Refining a nanobody against a bacterial metal-binding protein

The target, a bacterial metal-binding protein: MNEKHTVFVCTTCASTWQDGKRVGVSGGQILFDRLTQLYEEWQLAPEFSLQAVECMSACNSPCVVTFAAAGKCTYVFGTLPAEDSAAAILECASKYHAKNDGLLPWSERPEPLKKGIVARVPPMSS

The starting nanobody, numbered sequentially along its chain: QVQLQESGGGLVQAGGSLRLSCAASGNTSNINVMGWYRQAPGKEREFVASIGKRGSTYYADSVKGRFTISRDNAKNTVYLQMNSLKPEDTAVYYCAVTLRRVTGYRVYDLYWGQGTQVTVSS

Here is the predicted structure of the unmutated complex.
Amino acid sequence: MNEKHTVFVCTTCASTWQDGKRVGVSGGQILFDRLTQLYEEWQLAPEFSLQAVECMSACNSPCVVTFAAAGKCTYVFGTLPAEDSAAAILECASKYHAKNDGLLPWSERPEPLKKGIVARVPPMSS
Amino acid sequence: QVQLQESGGGLVQAGGSLRLSCAASGNTSNINVMGWYRQAPGKEREFVASIGKRGSTYYADSVKGRFTISRDNAKNTVYLQMNSLKPEDTAVYYCAVTLRRVTGYRVYDLYWGQGTQVTVSS
């Protein structure tokens, strides 16, 4: 494994429930599927691991995506529209890649990622 | 598992041309992005060009207009046509591919070739 960057995608976020059971395709799964389609044409695909995860404990802020890399801060983004965010997420990931510390000023983030940051975690010491 | 075999490197005078090839073999049914990187002595490896599964192309600014990437999906081979070569293009050129995983949390695996030397003399 040689990718320095990871995009985590919550696949269970934005689920619909009926009679205590999940019904249909979750918003997280829709977002993941659209991201994988775009990833197949993405310049930075060799630089990023794309990983599906079942939960990142941000249930109140669906959909949820995390950017992480060694030596960079970690961003947890929430409230991402499942059907419309995939292109913006990869655009933002490209900007994250270009920043040595991963910091993404508000003005540089695409609209769906301007608000709704669930967490920003400082980088671990190298 | 996928194996990558680069070819086409060598010594060329400035202004000349070379065509690199990288053939993928093994379990190739899920190959997606294919691309080229290069590393000059004492420098970090840098992006050169990439081509997506459906043909989207990207180029580093330093090679745009001079290099052309292409792929033959039937042969699982990516090519880099390098024209108007300059001494600063001298490097080991590496092929890279992403491969869709069938299971697990990780969606894609990354594979690298062993590299081919390109040397451009002034």
């Amino acid at each position: 494994m040689n990718e320095k960057h990871t995009v985590f995608v919550c696949t269970t976020c934005a689920s619909t429930w009926q009679d205590g059971k999940r019904v249909g395709v979750s918003g997280g799964q829709i977002l993941f599927d659209r991201l994988t389609q775009l990833y197949e044409e993405w310049q930075l695909a060799p630089e990023f691991s794309l990983q599906a995860v079942e939960c990142m404990s941000a249930c109140n802020s669906p959909c949820v995506v995390t950017f992480a890399a060694a030596g960079k801060c970690t961003y947890v983004f929430g409230t991402l529209p499942a059907e419309d965010s995939a292109a913006a997420i990869l655009e933002c990931a490209s900007k994250y890649h270009a920043k040595n510390d991963g910091l993404l000023p508000w003005s540089e983030r695409p609209e769906p990622l301007k608000k709704g940051i669930v967490a920003r975690v400082p980088p671990m010491s190298s | 598992q996928v194996q990558l075999q680069e070819s086409g490197g060598g010594l060329v005078q400035a202004g000349g041309s070379l065509r690199l090839s990288c053939a993928a073999s093994g379990n190739t049914s899920n190959i997606n992005v294919m691309g080229w990187y290069r590393q000059a002595p004492g420098k970090e490896r840098e992006f050169v060009a990439s081509i997506g599964k459906r043909g989207s192309t990207y180029y580093a600014d330093s090679v745009k207009g001079r290099f052309t990437i292409s792929r033959d999906n039937a042969k699982n081979t990516v090519y880099l046509q390098m024209n108007s070569l300059k001494p600063e293009d001298t490097a080991v050129y590496y092929c890279a591919v992403t491969l869709r995983r069938v299971t697990g949390y990780r969606v894609y695996d990354l594979y690298w070739g062993q590299g081919t030397q390109v040397t451009v003399s002034s």

Every structure and every shift in binding described here is a computed prediction, and none has been measured.

1. Problem: If you try serine in place of the binder's Tyr58 (CDR2) and lysine in place of its Arg106 (CDR3), what outcome do you anticipate? Solution: A predicted decline against the incumbent, the best design so far, which for now is the starting one. Tyr58 rests against target Gln43, while Arg106 forms a salt bridge with target Glu3 and a hydrogen bond to target Ser49. The mutant cannot be placed reliably on the target. Serine lacks the ring and lysine offers fewer hydrogen-bond donors, so either could be responsible.

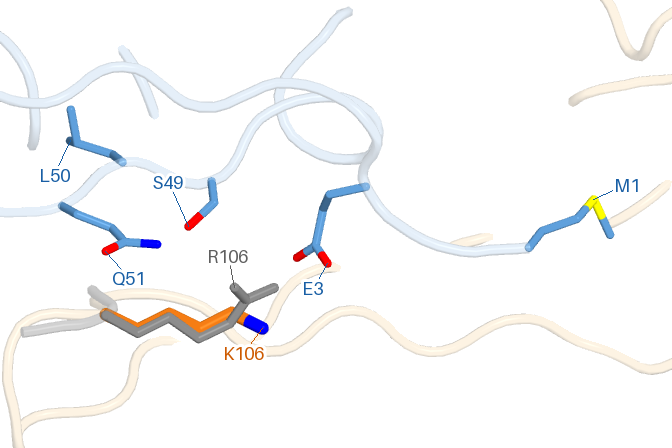
Lysine in place of binder Arg106 near target Glu3 and Ser49, with the old side chain gray, the new one orange and target residues blue. Here and below, any dashes link polar atoms that lie close in one sampled model; some don't hold up in repeat predictions, and the text doesn't count them.

2. Problem: Is binding impaired by asparagine in place of the binder's Tyr58 alone? Solution: Yes, severely, according to the prediction. Again no dependable pose emerges. Both small polar replacements have fared poorly, which suggests that target Gln43 needs the broad face of a ring to lie against.

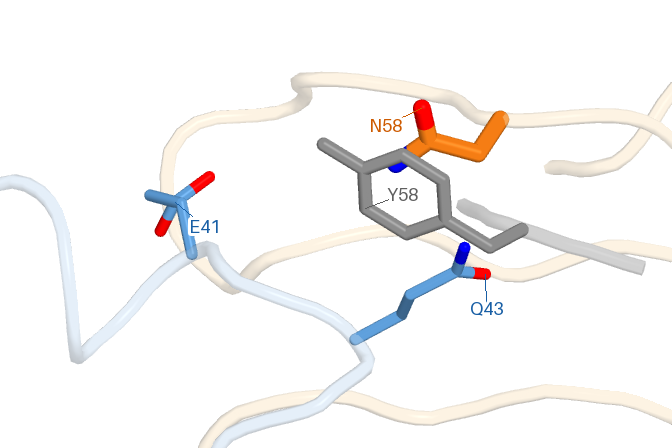
Asparagine in place of binder Tyr58, with target Glu41 and Gln43.

3. Problem: Would you expect glutamine in place of Ser56, in CDR2, to help this binder engage the target? Solution: No, it is predicted to hinder engagement greatly. Ser56 sits against target Glu41 and hydrogen-bonds to it through both backbone and side chain. With glutamine, the binder's position becomes uncertain. Glutamine can also donate hydrogen bonds, but it may be too long for such close quarters.

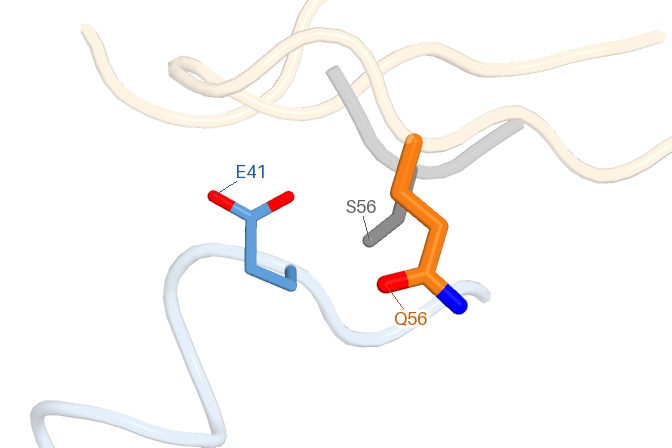
Glutamine in place of binder Ser56 beside target Glu41, with the mutant laid onto the earlier design's pose.

4. Problem: What do you anticipate from phenylalanine in place of the binder's Tyr108, in CDR3? Solution: A predicted improvement, making this mutant the incumbent. Tyrosine hydrogen-bonds to the backbone of target Thr36 and lies against target Tyr39 and Leu50. Phenylalanine gives up the bond, keeps both neighbours and adds packing with target Thr36 and Glu40. The binder's Arg100 and Val107 also reach target Thr36, and its Val33 reaches target Pro46. Losing the hydroxyl seems to let the ring settle closer to the helix.

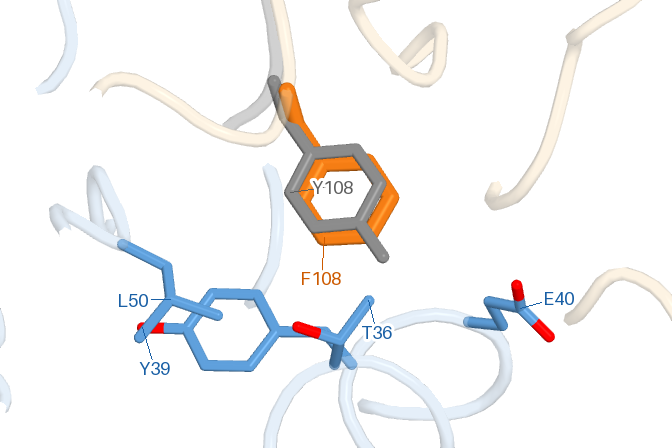
Phenylalanine in place of binder Tyr108, among target Thr36, Tyr39, Glu40 and Leu50.

5. Problem: Is binding impaired by glutamine in place of the binder's Gly104, in CDR3? Solution: Yes, the model has it badly impaired. Glycine has no lasting contact, and glutamine only grazes target Glu54. Binder Tyr58 gains a hydrogen bond to the backbone of target Glu41, but binder Arg106 and Leu110 both lose target Glu3, and binder Val107 leaves target Thr36. In this version of the loop, a side chain at 104 may displace the residues that follow.

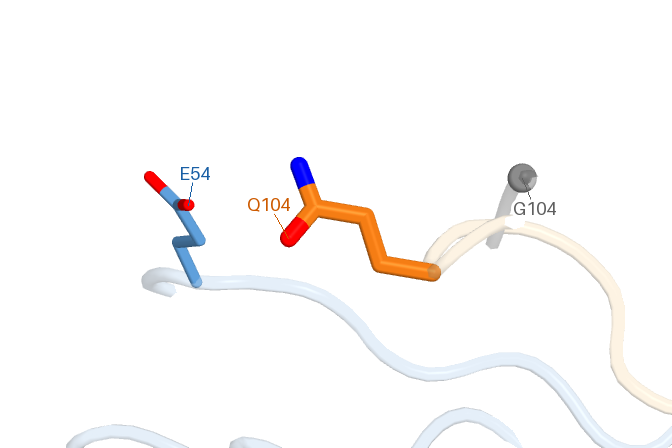
Glutamine in place of binder Gly104, with target Glu54.

6. Problem: Would you expect glutamate in place of Asp109, in CDR3, to help the binder engage? Solution: No, the computed setback is large. Neither residue holds a steady contact with the target, so the effect is presumably indirect. Binder Thr98 gains packing with target Tyr39, and binder Phe108 a backbone hydrogen bond to target Ser49. However, binder Tyr105 loses its backbone pairing with target Ala52, while binder Val33 and Arg100 leave target Glu41 and Thr36, respectively. One extra methylene may be enough to reshape the loop.

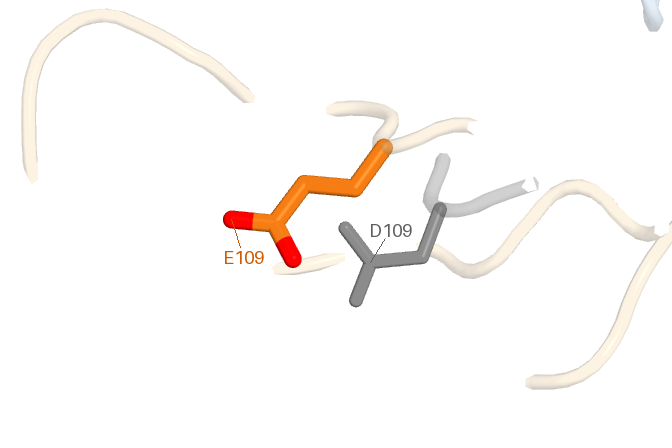
Glutamate in place of binder Asp109, with no target residue near enough to draw.

7. Problem: If you try arginine in place of Lys53 and glycine in place of Ser56, both in the binder's CDR2, what do you anticipate? Solution: A steep predicted decline. Lys53 holds target Glu40 through packing, a salt bridge and a backbone hydrogen bond, and both old residues bond to target Glu41. The mutant finds no convincing pose. Arginine keeps the charge but adds bulk, and glycine removes a hydroxyl and may loosen the loop; their effects cannot be separated.

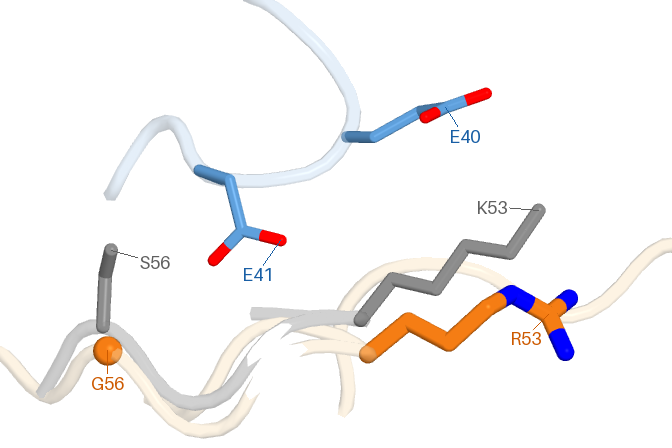
Arginine and glycine in place of binder Lys53 and Ser56 near target Glu40 and Glu41, with the mutant laid onto the earlier design's pose.

8. Problem: Is binding impaired by isoleucine in place of the binder's Val33, in CDR1? Solution: Yes, heavily, in the prediction. Valine nestles among target Glu40, Glu41, Ala45 and Pro46, whereas the isoleucine mutant yields no trustworthy arrangement. Since both side chains are branched and nonpolar, the likely explanation is a lack of room for another carbon.

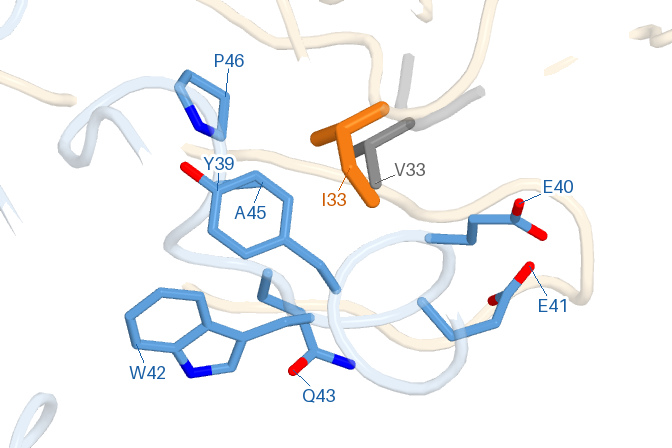
Isoleucine in place of binder Val33, with target Glu40, Glu41, Ala45 and Pro46.

9. Problem: Would you expect proline in place of the binder's Ser56 to help? Solution: No, it is expected to hinder engagement greatly. Proline has neither a hydroxyl nor a backbone NH, and it trades serine's bonds with target Glu41 for packing against target Gln43. The binder shifts: its Val33 leaves target Glu40 and Ala45, and its Phe47 moves from target Gln43 to Glu47. New links from binder Tyr37 to the backbone of target Pro46, and from binder Glu44 to target Lys4, apparently fail to compensate.

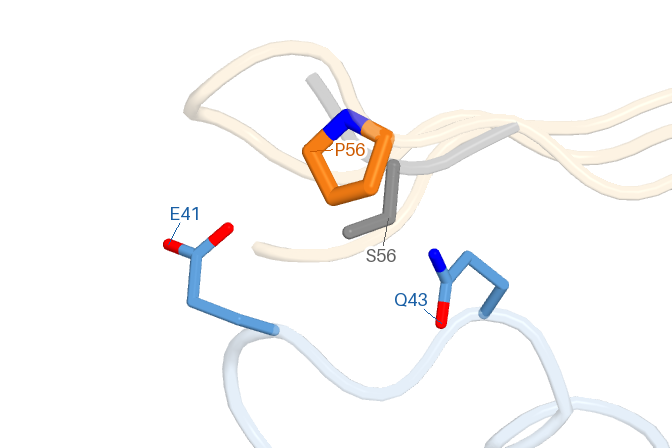
Proline in place of binder Ser56 near target Glu41 and Gln43, with the old binder laid onto the new pose.

10. Problem: What do you anticipate from arginine in place of Tyr105 and proline in place of Val107, both in the binder's CDR3? Solution: A predicted improvement, and the pair joins Phe108 in the incumbent. Arg105 keeps the backbone pairing with target Ala52, packs against it and target Glu54, and forms a salt bridge with the latter. Pro107 retains valine's packing on target Phe32, Thr36 and Leu50 but forfeits the backbone bond to Leu50. Binder Lys53 loses its salt bridge with target Glu40, and binder Arg54 its bond to the backbone of target Gln37. The new charge pair or a stiffer loop could explain the gain, but neither change is tested alone.

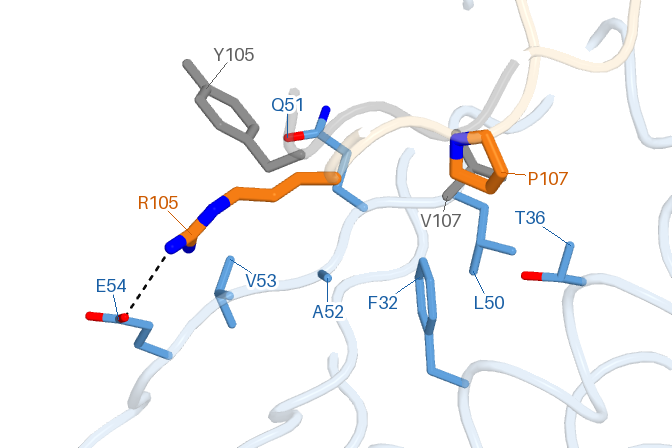
Arginine and proline in place of binder Tyr105 and Val107, with target Phe32, Thr36, Leu50, Ala52 and Glu54.

11. Problem: Is binding impaired by phenylalanine in place of the binder's Arg105 together with histidine in place of its Phe108? Solution: Yes, it is predicted to weaken. Phe105 keeps the contacts with target Ala52 but loses those with target Glu54. His108 stays against target Tyr39, but exchanges packing on target Thr36 and Glu40 for a bond to the Thr36 backbone, much like the original tyrosine. That fits a preference for a nonpolar ring at 108, though the lost salt bridge may matter as much.

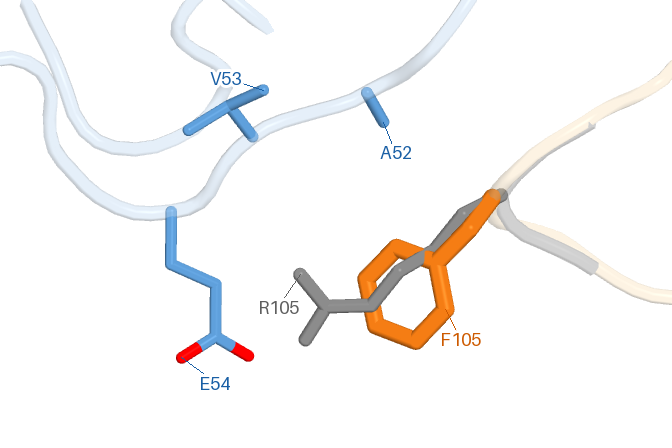
Phenylalanine in place of binder Arg105, with target Ala52, Val53 and Glu54.

12. Problem: Would you expect serine in place of Gly52, in CDR2, to help the binder engage? Solution: Yes, the prediction says it should, and this mutant becomes the incumbent. Glycine merely brushes target Glu41, whereas serine packs against it and forms a hydrogen bond. Binder Lys53 and Ser56 each give up a hydrogen bond to that glutamate, and binder Val33 stops touching it. One well-placed hydroxyl seems to be worth more than the contacts it replaces.

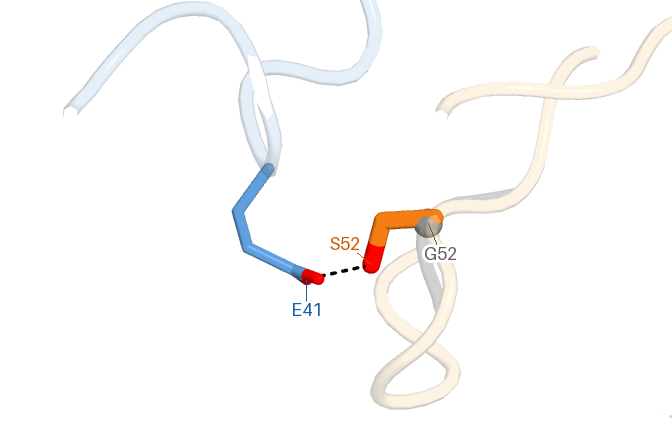
Serine in place of binder Gly52, beside target Glu41.

13. Problem: If you try phenylalanine in place of the binder's Leu110, in CDR3, what do you anticipate? Solution: A predicted decline, so leucine stays. Both side chains lie against target Glu3 and Pro46, and the ring also reaches target Asn2. The contacts do not explain the result.

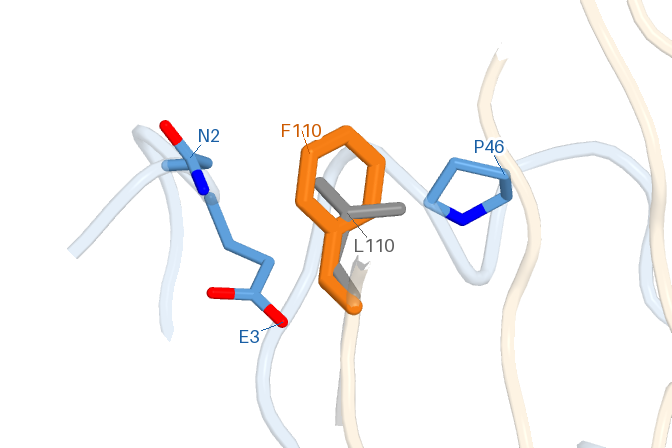
Phenylalanine in place of binder Leu110, with target Asn2, Glu3 and Pro46.

14. Problem: Is binding impaired by threonine in place of the binder's Ser50 (CDR2) and arginine in place of its Pro107 (CDR3)? Solution: Yes, the modelled loss is large. Thr50 keeps serine's bond to the backbone of target Gln43 and adds packing on target Pro46. Arg107 still touches target Phe32, Thr36 and Leu50, and restores the backbone bond to Leu50. Yet binder Tyr37 loses its bond to the backbone of target Pro46, and binder Arg106 leaves target Gln51. The added methyl may crowd Tyr37, or the charge may suit a largely nonpolar patch poorly.

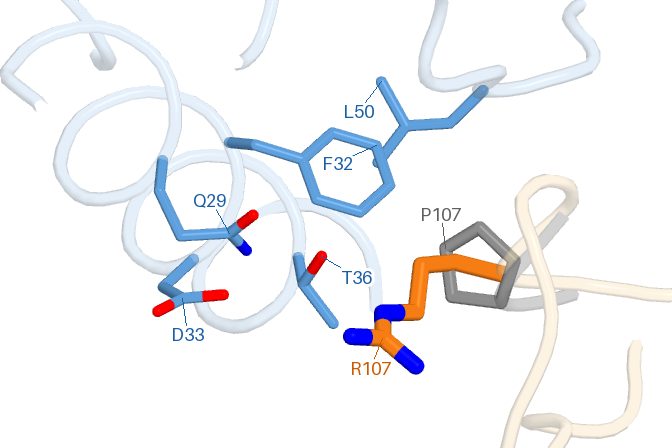
Arginine in place of binder Pro107, with target Phe32, Thr36 and Leu50.

15. Problem: Would you expect alanine in place of Asn32, in CDR1, to help the binder engage? Solution: No, predicted engagement seems unaffected, and the incumbent stands. Both residues rest on target Glu40, so the amide appears dispensable. Binder Arg106 loses its packing with target Gln51 at no evident cost.

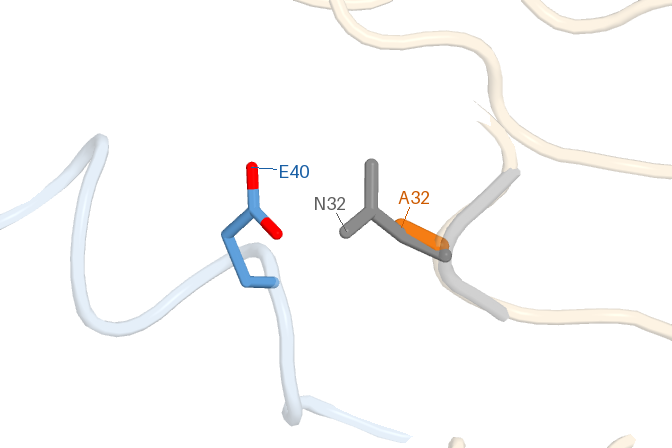
Alanine in place of binder Asn32, beside target Glu40.

16. Problem: What do you anticipate from glutamine in place of the binder's Gly104, this time in the present incumbent? Solution: Essentially no change in predicted binding, so glycine stays. Where glycine has no steady partner, glutamine skims target Phe32 and Ala52, and only binder Arg106's packing with target Gln51 is lost. The same change was very costly before the binder acquired Ser52, Arg105 and Pro107, so its effect appears to depend on the surrounding sequence.

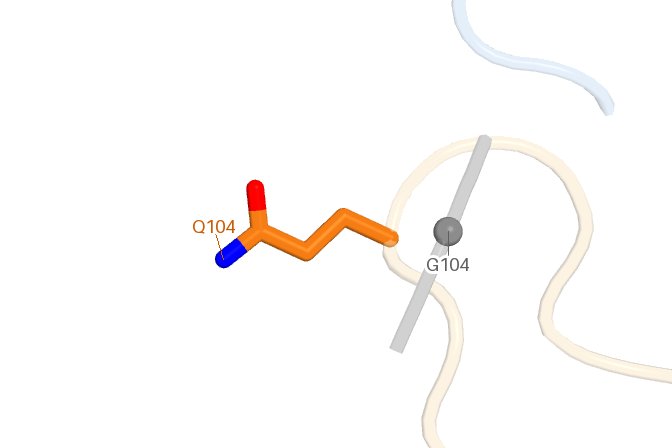
Glutamine in place of binder Gly104, with no target residue close enough to draw.

The best design overall is mutant 12, which carries Ser52, Arg105, Pro107 and Phe108. It is predicted to bind far better than the starting nanobody, and its modelled interface is confident.

Its sequence: QVQLQESGGGLVQAGGSLRLSCAASGNTSNINVMGWYRQAPGKEREFVASISKRGSTYYADSVKGRFTISRDNAKNTVYLQMNSLKPEDTAVYYCAVTLRRVTGRRPFDLYWGQGTQVTVSS

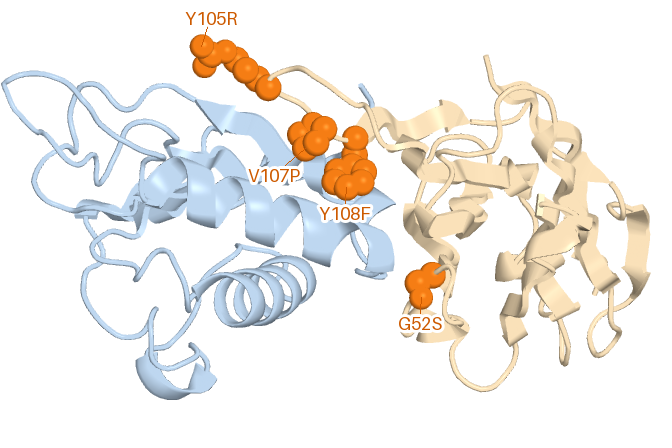
The final complex, with the target pale blue, the binder pale orange and the side chains that differ from the start as orange spheres.

What does this target want from a binder? In CDR3, the predictions favor compact, nonpolar packing: Pro107 against target Phe32, Thr36 and Leu50, Phe108 against target Thr36, Tyr39 and Glu40, and Leu110 against target Glu3 and Pro46. Positive side chains suit the acidic residues nearby, with binder Arg100 meeting target Glu40 and binder Arg106 meeting target Glu3. Binder Arg105 pairs its backbone with target Ala52, although its salt bridge to target Glu54 does not persist in the final model.

Along target residues 41 to 47, the predictions favor small side chains where space seems tight: binder Ser52 at target Glu41, binder Ser50 and Ser56 at target Gln43, and binder Val33 at target Pro46. Rings complete the surface, with binder Tyr58 on target Gln43 and Leu44, and the framework's Tyr37 on target Pro46 and Glu47.

The predictions discourage enlarging the binder's Val33 or Leu110, replacing its Ser56, shrinking its Tyr58, putting a polar ring at its position 108, or lengthening its Asp109, even though that residue has no steady hold on the target.